The target was Abi-like protein from Helcococcus kunzii, and the chain we modelled may be only one domain of it: MELKEPLNFDKQINRLKEHKLRIDDPDYAKSILKEINYYRFTGYALEFRKNKCDSNFIDNTNFNMIYDIYRFDEDLRLLLLEYLLKIEIYYRTQIS

The starting design was an antibody Fv, with each chain numbered straight through from its first residue: VH: QVQLLQSGAELVRPGSSVKISCKASGYIFTFYEMHWVKQRPGQGLEWIGQIRLNTDYIHYNGNFRDKATLTADKSSSTAYMHLSSLTSEDSAVYFCARFDYFTDAFDYWGQGTLVTVSA VL: DIQMTQSPASLSVSVGETVTITCRASENVDDFLIWYQQKQGKSPQLLVYAANKLADGVPSRFSGSGSGTQYSLKINSLQSEDFGSYYCQHVWINPFTFGAGTKLEIK

A model of the two together, with the target as the first chain:
Amino acid sequence: MELKEPLNFDKQINRLKEHKLRIDDPDYAKSILKEINYYRFTGYALEFRKNKCDSNFIDNTNFNMIYDIYRFDEDLRLLLLEYLLKIEIYYRTQIS
Amino acid sequence: QVQLLQSGAELVRPGSSVKISCKASGYIFTFYEMHWVKQRPGQGLEWIGQIRLNTDYIHYNGNFRDKATLTADKSSSTAYMHLSSLTSEDSAVYFCARFDYFTDAFDYWGQGTLVTVSA
Amino acid sequence: DIQMTQSPASLSVSVGETVTITCRASENVDDFLIWYQQKQGKSPQLLVYAANKLADGVPSRFSGSGSGTQYSLKINSLQSEDFGSYYCQHVWINPFTFGAGTKLEIK
């Protein structure tokens, strides 16, 4: 079994650095990008760019800040899904 | 008001270990990283490592990878550093410091814990 | 690891003088450069972050400048409370190394 993932993730890390994103631990950042899609990560990063024409991040932007926003959004979605499922089950039991 | 309160001074023998505590108050503990810094008497500052309190991430300076172990108890808002196999080279003041992502700097420091290793 | 070379190691100056402390990184740290002040027997205190931004409560006589690998801390019109040790640090990539420090003494 051959794995070709390291080259793709190294390229992703280098692209982020070229845009002035601080990455204090590139190996850890790669492990995160293996778990989540690069384009999803950069979707959360759009607010941290100086402007749409400048692909560089605003000052003091780092990988961990963007990842924390991703995690918060995921946690919120899971919480909301839990309550929506409880509401759905309740209404379905009222029909029986 | 942000406060980092460290445990008291330690006088210990070579080969033993010590566990230093750093109790945080006045902020949400898991929103920040905790870092540890060594300062030998009359000398400069040396970065030991970091622990992210909202993940499992810990990173050590290579000089301390076999010396220091960082842990935390989120329920008590307390970070810990365990130093093992102590030698005279480990005699120093050890600081905990909060890392703020907005400034990317150590904006608050503990008062320091003096560790003295003597026969 | 990125080494931080701080100079001078010490300065002996009078109240009212202007001083400049320099910090050279062995690699680009892209303005992720911090300055701390430490008074005898005390914890370090944040002065400057992001190379040139003053921390809250820091007097305007302090200023940071530089980019890339070369950074400076300037103290205009020194006050008696400014004597002590000064450290630079980068936070670009771990380990987050410090300069060796500059001791600022009264002449």

Structures and outcomes alike were worked out by computer from modelled interfaces; nothing here was measured at the bench.

The first step took p.Phe99Met in the heavy chain, in the third CDR loop, which put a flexible, sulfur-containing side chain where a flat aromatic ring had been. The mutant ranked worse, so the starting design remained the working design. Neither version was placed on the target with any confidence, so I can't point to a contact that was lost. What we can say is that Met kept the greasy character of Phe but gave up the ring, and the ring may have mattered.

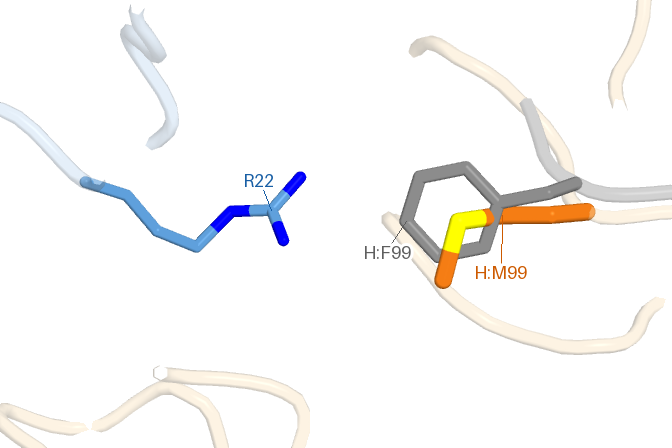
Heavy p.Phe99Met in close-up, with the old side chain in gray, the new one in orange and the target's Arg22 in blue. Dashes in these pictures mark polar contacts in a single prediction; the description keeps to bonds found in a majority of the models.

Next came p.Phe32Glu in the light chain, in its first CDR loop. Here a bulky, nonpolar ring gave way to a smaller side chain with a negative charge. Predicted affinity fell, and the mutation was not kept. Again the model offered no trustworthy placement before or after, so the contacts are silent. A plausible reading is that this spot suited an aromatic side chain better than a charged one.

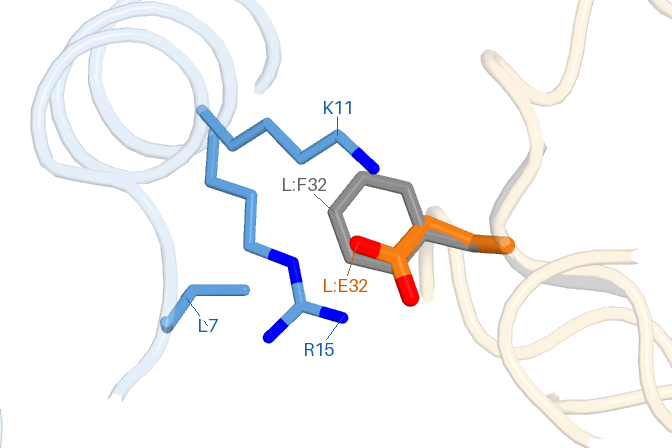
Light p.Phe32Glu, with the old binder laid onto the new pose and the target's Leu7, Lys11 and Arg15 drawn.

Step three moved to the second CDR loop of the heavy chain with p.Tyr57Asn. Tyr offers a large ring tipped with a hydroxyl; Asn is polar too, but much shorter and without the ring. This version ranked worse than the working design, which stayed unchanged. The pose was uncertain on both sides of the comparison. Loss of size and aromatic surface is a reasonable suspect, though only a suspect.

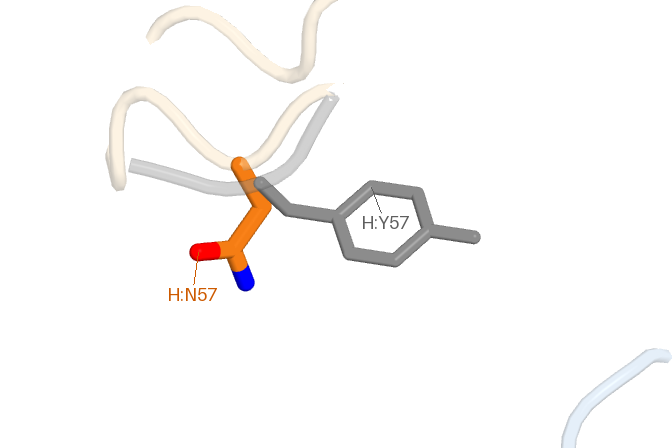
Heavy p.Tyr57Asn, with the old binder laid onto the new pose and no target residue close enough to be drawn.

The fourth step combined three mutations: heavy p.Tyr57Phe/light p.Tyr49Leu/light p.Lys53Tyr. The first removed only a hydroxyl from the residue we had just been looking at. The second swapped an aromatic framework residue for an aliphatic one, and the third replaced a positive charge in the second light-chain CDR with a ring. Together they ranked worse, and the working design carried on without them. With three changes at once and no dependable pose for any of them, the drop can't be assigned to one residue.

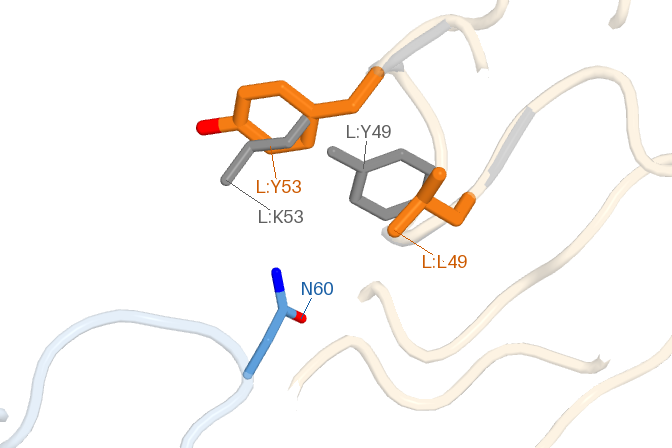
Light p.Lys53Tyr and light p.Tyr49Leu, with the old binder laid onto the new pose and the target's Asn60 drawn.

We then returned to heavy position 99, this time with p.Phe99Tyr. This is about as gentle as a mutation gets: the ring stays, and a hydroxyl is added. Even so, predicted affinity fell, and Phe99 was retained. The contacts were still unreadable. But since the ring alone did not rescue the ranking, the added polar group may have been unwelcome.

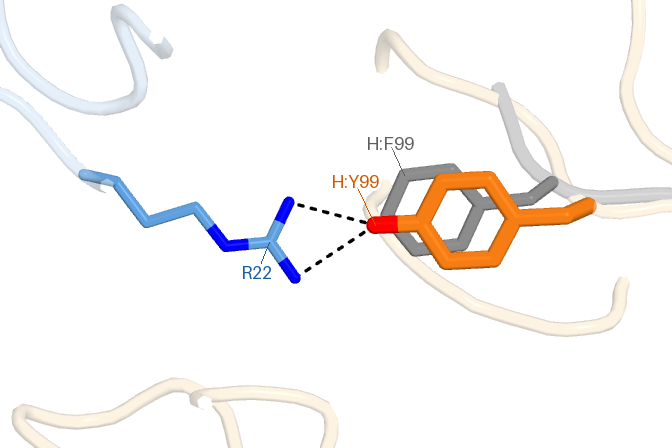
Heavy p.Phe99Tyr in close-up, with the target's Arg22 drawn.

Step six was another triple, all in light-chain CDRs: p.Asp30Phe/p.Phe32Glu/p.Ile93Val. In the first loop, a negative charge became a ring at 30 while a ring became a negative charge at 32. In the third loop, Ile was trimmed to the slightly smaller Val. The combination ranked worse, leaving the working design as it was. We had already seen Glu32 lower the prediction by itself, so it may have contributed here, but this step doesn't separate the three, and no confident contacts help us do so.

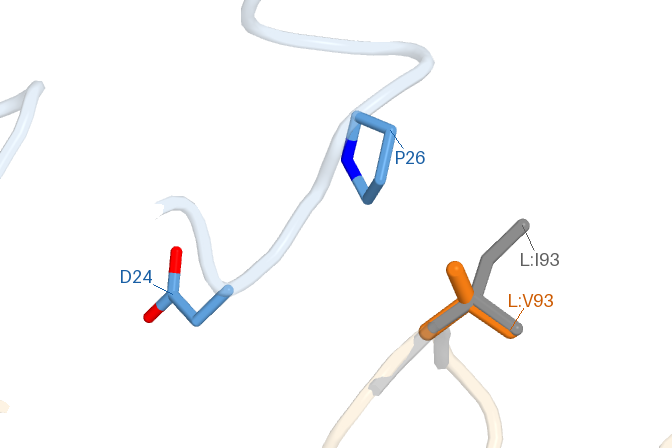
Light p.Ile93Val, with the old binder laid onto the new pose and the target's Asp24 and Pro26 drawn.

Heavy position 99 came up once more, as p.Phe99Asp. Now both the ring and the nonpolar character were gone, replaced by a short, negatively charged side chain. It ranked worse, and Phe99 stayed in the working design. No contact could be read with confidence, but put the three substitutions side by side. Met was nonpolar without a ring, Tyr had a ring with a polar group, and Asp had neither. All of them lost ground, which fits a preference for a plain aromatic side chain.

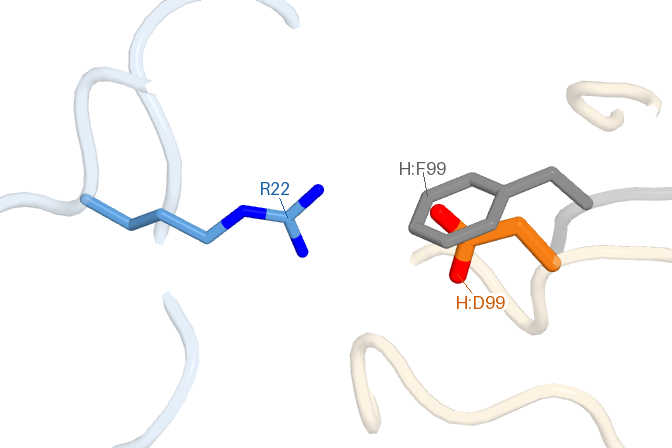
Heavy p.Phe99Asp in close-up, with the target's Arg22 drawn.

Step eight tested heavy p.Tyr57Phe by itself, the mutation we had met earlier in company. On its own it also lowered predicted affinity, so Tyr57 was kept. The pose remained too uncertain to show what Tyr57 was touching. Still, this is a clean comparison: the two side chains differ only by the hydroxyl, so that polar group probably counted for something.

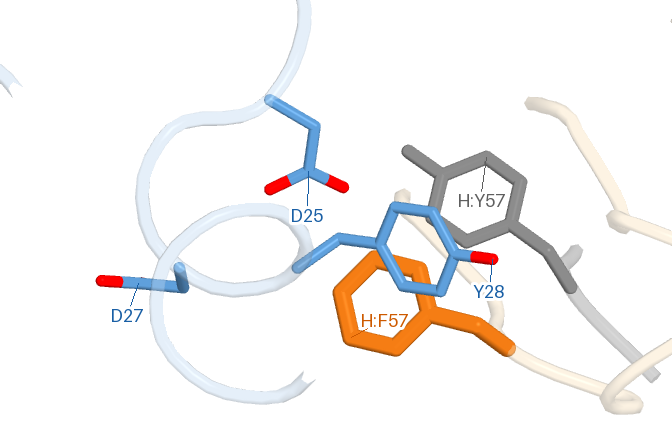
Heavy p.Tyr57Phe in close-up, with the target's Asp25, Asp27 and Tyr28 drawn.

Two residues further along the same loop, the next step made heavy p.His59Glu. A ring that can form hydrogen bonds was exchanged for a flexible, negatively charged side chain. The mutant ranked worse and was set aside. Without a reliable pose for either version, the contacts don't explain it. The new negative charge is the most obvious difference, and it may have been poorly placed.

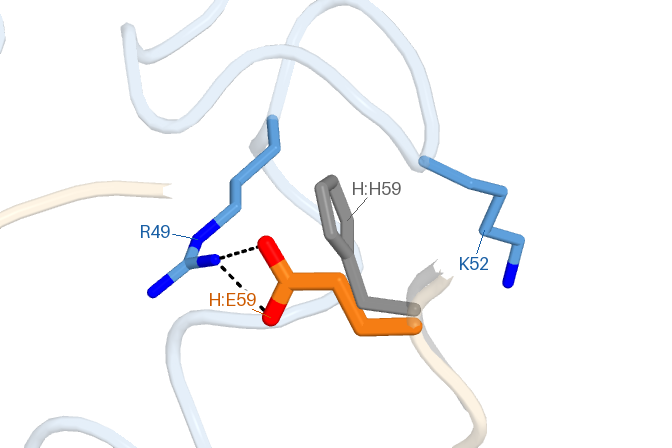
Heavy p.His59Glu, with the old binder laid onto the new pose and the target's Arg49 and Lys52 drawn.

Step ten went back to the third heavy-chain CDR, with p.Asp104Tyr. This replaced a compact, negatively charged residue with a large aromatic one. Predicted affinity fell, and Asp104 remained. The model still gave no firm contacts. Tyr is much bulkier than Asp, so crowding is possible, but that is an inference from size alone.

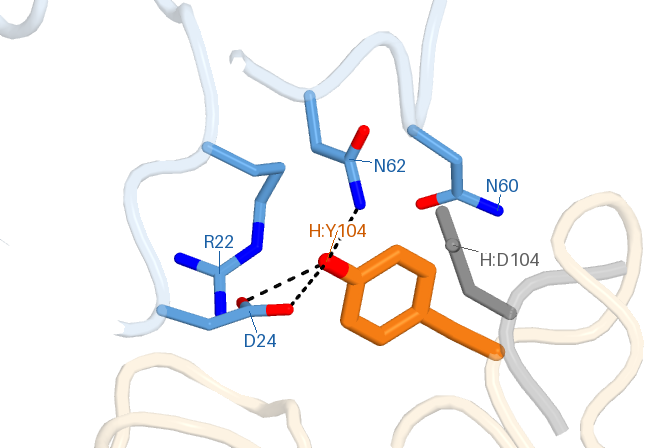
Heavy p.Asp104Tyr in close-up, with the target's Arg22, Asp24, Asn60 and Asn62 drawn.

In step eleven the mutation was light p.Ala50Tyr, in the second CDR of the light chain. Ala is little more than a stub; Tyr brings a broad ring with a hydroxyl. This one ranked better, and it became the new working design. Ala50 had no contact we could trust, whereas Tyr50 was modelled packing against Asp59 and Asn60, in a loop of the target. The likely reason is simple reach: a large side chain can cover a surface that a methyl group cannot.

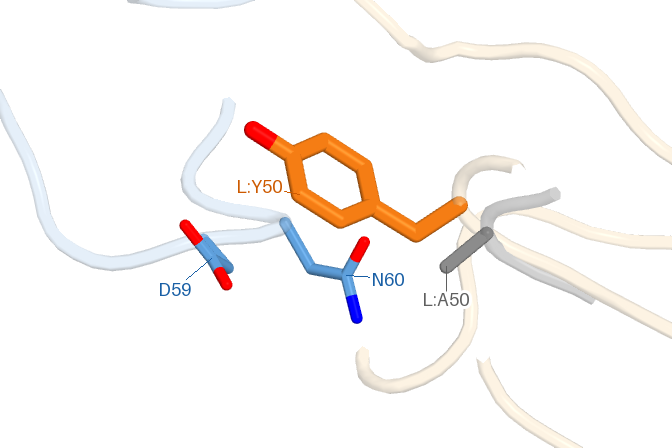
Light p.Ala50Tyr in close-up, with the target's Asp59 and Asn60 drawn.

So was it the ring or the hydroxyl? Step twelve asked that of the same position, with light p.Tyr50Phe. Predicted affinity was essentially unchanged, and Tyr50 stayed in the working design. Phe50 packed on the same two residues, Asp59 and Asn60. Elsewhere, light Asp30 lost its packing on the target's Lys20, with no visible cost to the ranking. The hydroxyl therefore looks dispensable here, and the ring seems to supply most of what this position offers.

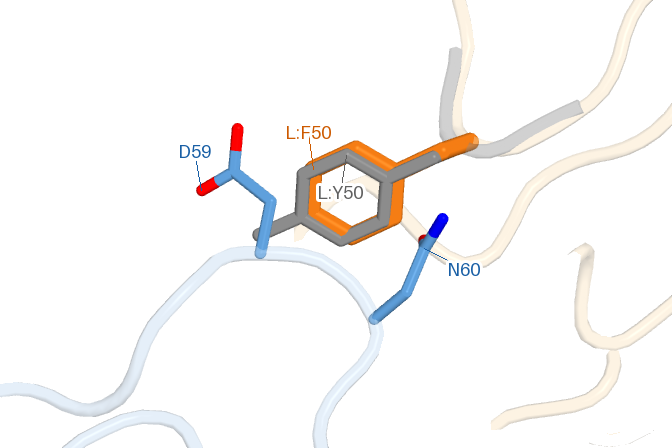
Light p.Tyr50Phe in close-up, with the target's Asp59 and Asn60 drawn.

Step thirteen was heavy p.Asp104Asn, a swap of nearly identical shape that removes a negative charge. The result ranked far better, and Asn104 entered the working design. Asp104 had packed on the target's Arg22, formed a salt bridge with it, and hydrogen-bonded to Asn62. Asn104 gave up the salt bridge but kept packing on Arg22 and added Asn60 and Asn62. Its side chain also hydrogen-bonded to the backbone of Asn60 and to Asn60 and Asn62 themselves. Next door, the backbone of heavy Thr103 gained a hydrogen bond to Asn60, while light Lys53 lost a salt bridge with Asp59. My inference is that a neutral amide suits this asparagine-rich loop better than a charge does, even at the price of a salt bridge.

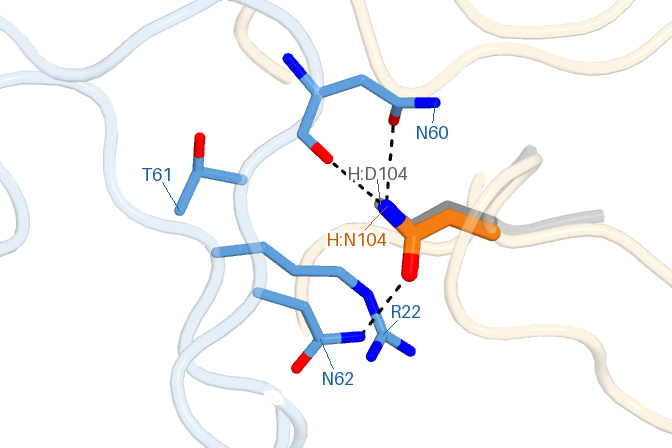
Heavy p.Asp104Asn in close-up, with the target's Arg22, Asn60, Thr61 and Asn62 drawn.

The fourteenth step again joined three mutations: heavy p.Asn54Glu/heavy p.Tyr57Arg/light p.Tyr50Lys. The combination ranked far worse, and none of it was carried forward. By now the working design had contacts to lose. Heavy Asn54 hydrogen-bonded to Asp68 and Arg71 on a target helix, with a further hydrogen bond from its backbone to Arg71. Heavy Tyr57 hydrogen-bonded to Asp25 and packed on Asp25 and Tyr28. Light Tyr50 covered Asp59 and Asn60. Afterwards, none of the three had a confident placement. Putting Glu near Asp68 may have set two negative charges against each other, but the shares of the blame can't be divided.

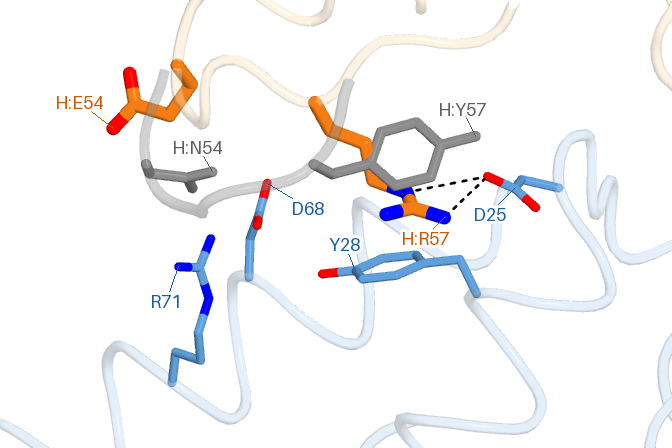
Heavy p.Tyr57Arg and heavy p.Asn54Glu in close-up, with the target's Asp25, Tyr28, Asp68 and Arg71 drawn.

Step fifteen also carried three: heavy p.Tyr32Phe/heavy p.Thr55Val/light p.Phe96Leu. Together they ranked better, and all three went into the working design. Heavy residue 32, in the first CDR, had no steady contact with the target as either Tyr or Phe. In the second, Thr55 had only grazed Tyr28 and Arg71, while Val55 packed on Arg71. Light Phe96, in the third CDR, had packed on Asp24; Leu96 made just a slight contact with Arg22. Around them, heavy Glu33 gained a hydrogen bond to Asn64, and heavy Arg52 packed on Asn64 and exchanged its salt bridge with Asp24 for one with Asp68. Heavy Asn104 lost its packing on Arg22. Val55's firmer nonpolar contact may have helped, but the gain belongs to the set.

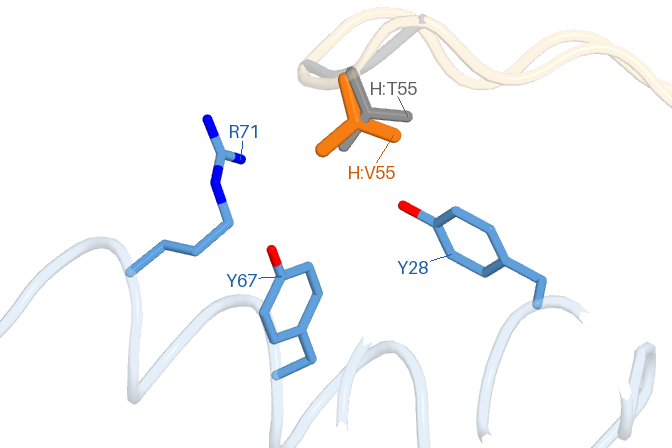
Heavy p.Thr55Val in close-up, with the target's Tyr28, Tyr67 and Arg71 drawn.

Next, step sixteen made heavy p.Phe102Asp, in the third CDR. That is a drastic change on paper, from a large nonpolar ring to a small negative charge. Yet it ranked about level with the working design, which kept Phe102. Before and after, residue 102 contributed the same thing: a hydrogen bond from its own backbone to Asn60. Since the side chain was not making the contact, its identity probably mattered little.

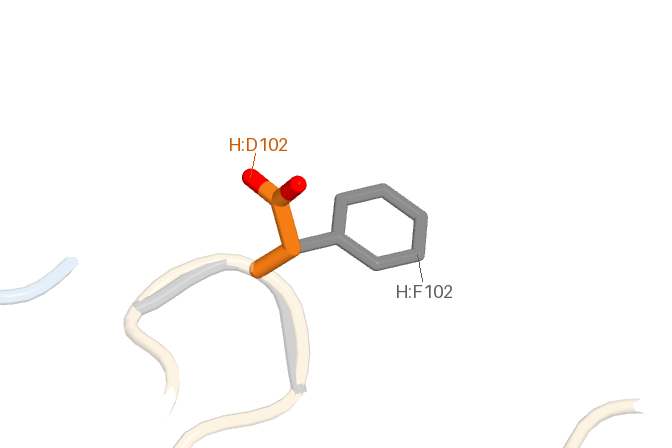
Heavy p.Phe102Asp in close-up, with no target residue close enough to be drawn.

Step seventeen returned to the amide at heavy 104, with p.Asn104Leu. Leu is similar in size but cannot hydrogen-bond through its side chain. Predicted affinity fell sharply, and Asn104 was kept. Leu104 still packed on Asn60 and Asn62, and even touched Arg22, but the side-chain hydrogen bonds to that loop were gone. Packing also disappeared between heavy Tyr101 and Asn62, and between light Asp30 and Trp92 and the target's Lys20. Packing alone, it seems, could not replace the polar contacts.

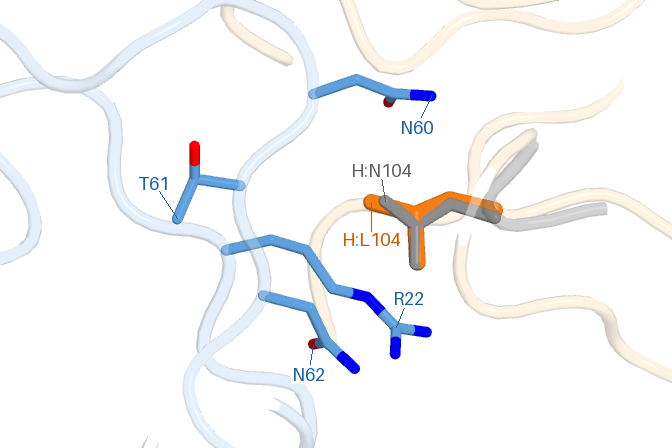
Heavy p.Asn104Leu in close-up, with the target's Arg22, Asn60, Thr61 and Asn62 drawn.

That left the design from step fifteen as the best overall, predicted to rank far better than the start and now with a confident modelled interface: VH: QVQLLQSGAELVRPGSSVKISCKASGYIFTFFEMHWVKQRPGQGLEWIGQIRLNVDYIHYNGNFRDKATLTADKSSSTAYMHLSSLTSEDSAVYFCARFDYFTNAFDYWGQGTLVTVSA VL: DIQMTQSPASLSVSVGETVTITCRASENVDDFLIWYQQKQGKSPQLLVYYANKLADGVPSRFSGSGSGTQYSLKINSLQSEDFGSYYCQHVWINPLTFGAGTKLEIK

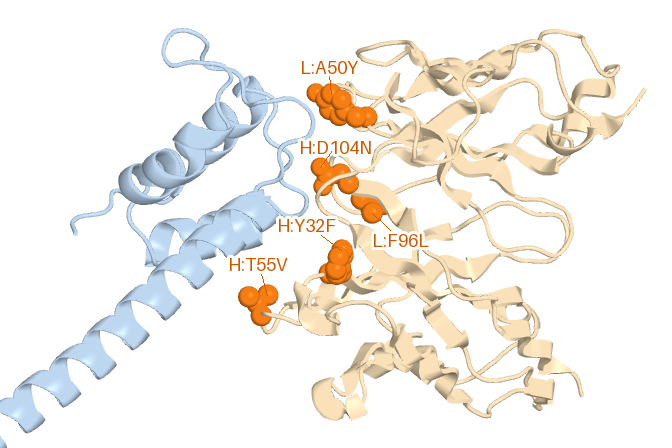
The whole final complex, with the target in pale blue, the binder in pale orange and the side chains that differ from the start shown as orange spheres.

So what did the predictions favor for this target? Above all, a neutral, hydrogen-bonding side chain at heavy 104, facing the loop with Asn60 and Asn62. Asn did far better there than Asp, and Tyr and Leu both lost ground. The neighbouring residues, 102 and 103, helped through their backbones, and at 102 the side chain appeared free to vary.

At light 50, the predictions favored a broad aromatic ring over Asp59 and Asn60, with Tyr and Phe about equal. Heavy Phe99 and light Phe32 both packed on Arg22 in the final model. Every replacement tried at 99 ranked worse, as did Glu at light 32, so plain aromatic residues were the safer choice at both.

On the side of the target rich in negative charge, heavy Tyr57 and His59 hydrogen-bonded to Asp25. Tyr57 seemed to need both its ring and its hydroxyl, and Glu at 59 would bring a negative charge towards that Asp. Heavy Arg52 formed a salt bridge with Asp68, and light Asp31 formed one with Lys20. Light Trp92 spread over Lys17, Lys20, Leu21 and Arg22. Those three residues were never mutated, so their importance is read from contacts alone.

Some lessons stay tentative. Val at heavy 55 looked good against Arg71, but it arrived with two other mutations. Asn54 looked valuable beside Asp68 and Arg71, but it was only ever changed as part of a triple. What to avoid is clearer: extra negative charge near the target's Asp residues, a purely greasy side chain where Asn60 and Asn62 want hydrogen bonds, and the loss of an aromatic ring that covers Arg22. Whether any of these designs truly binds is still unknown.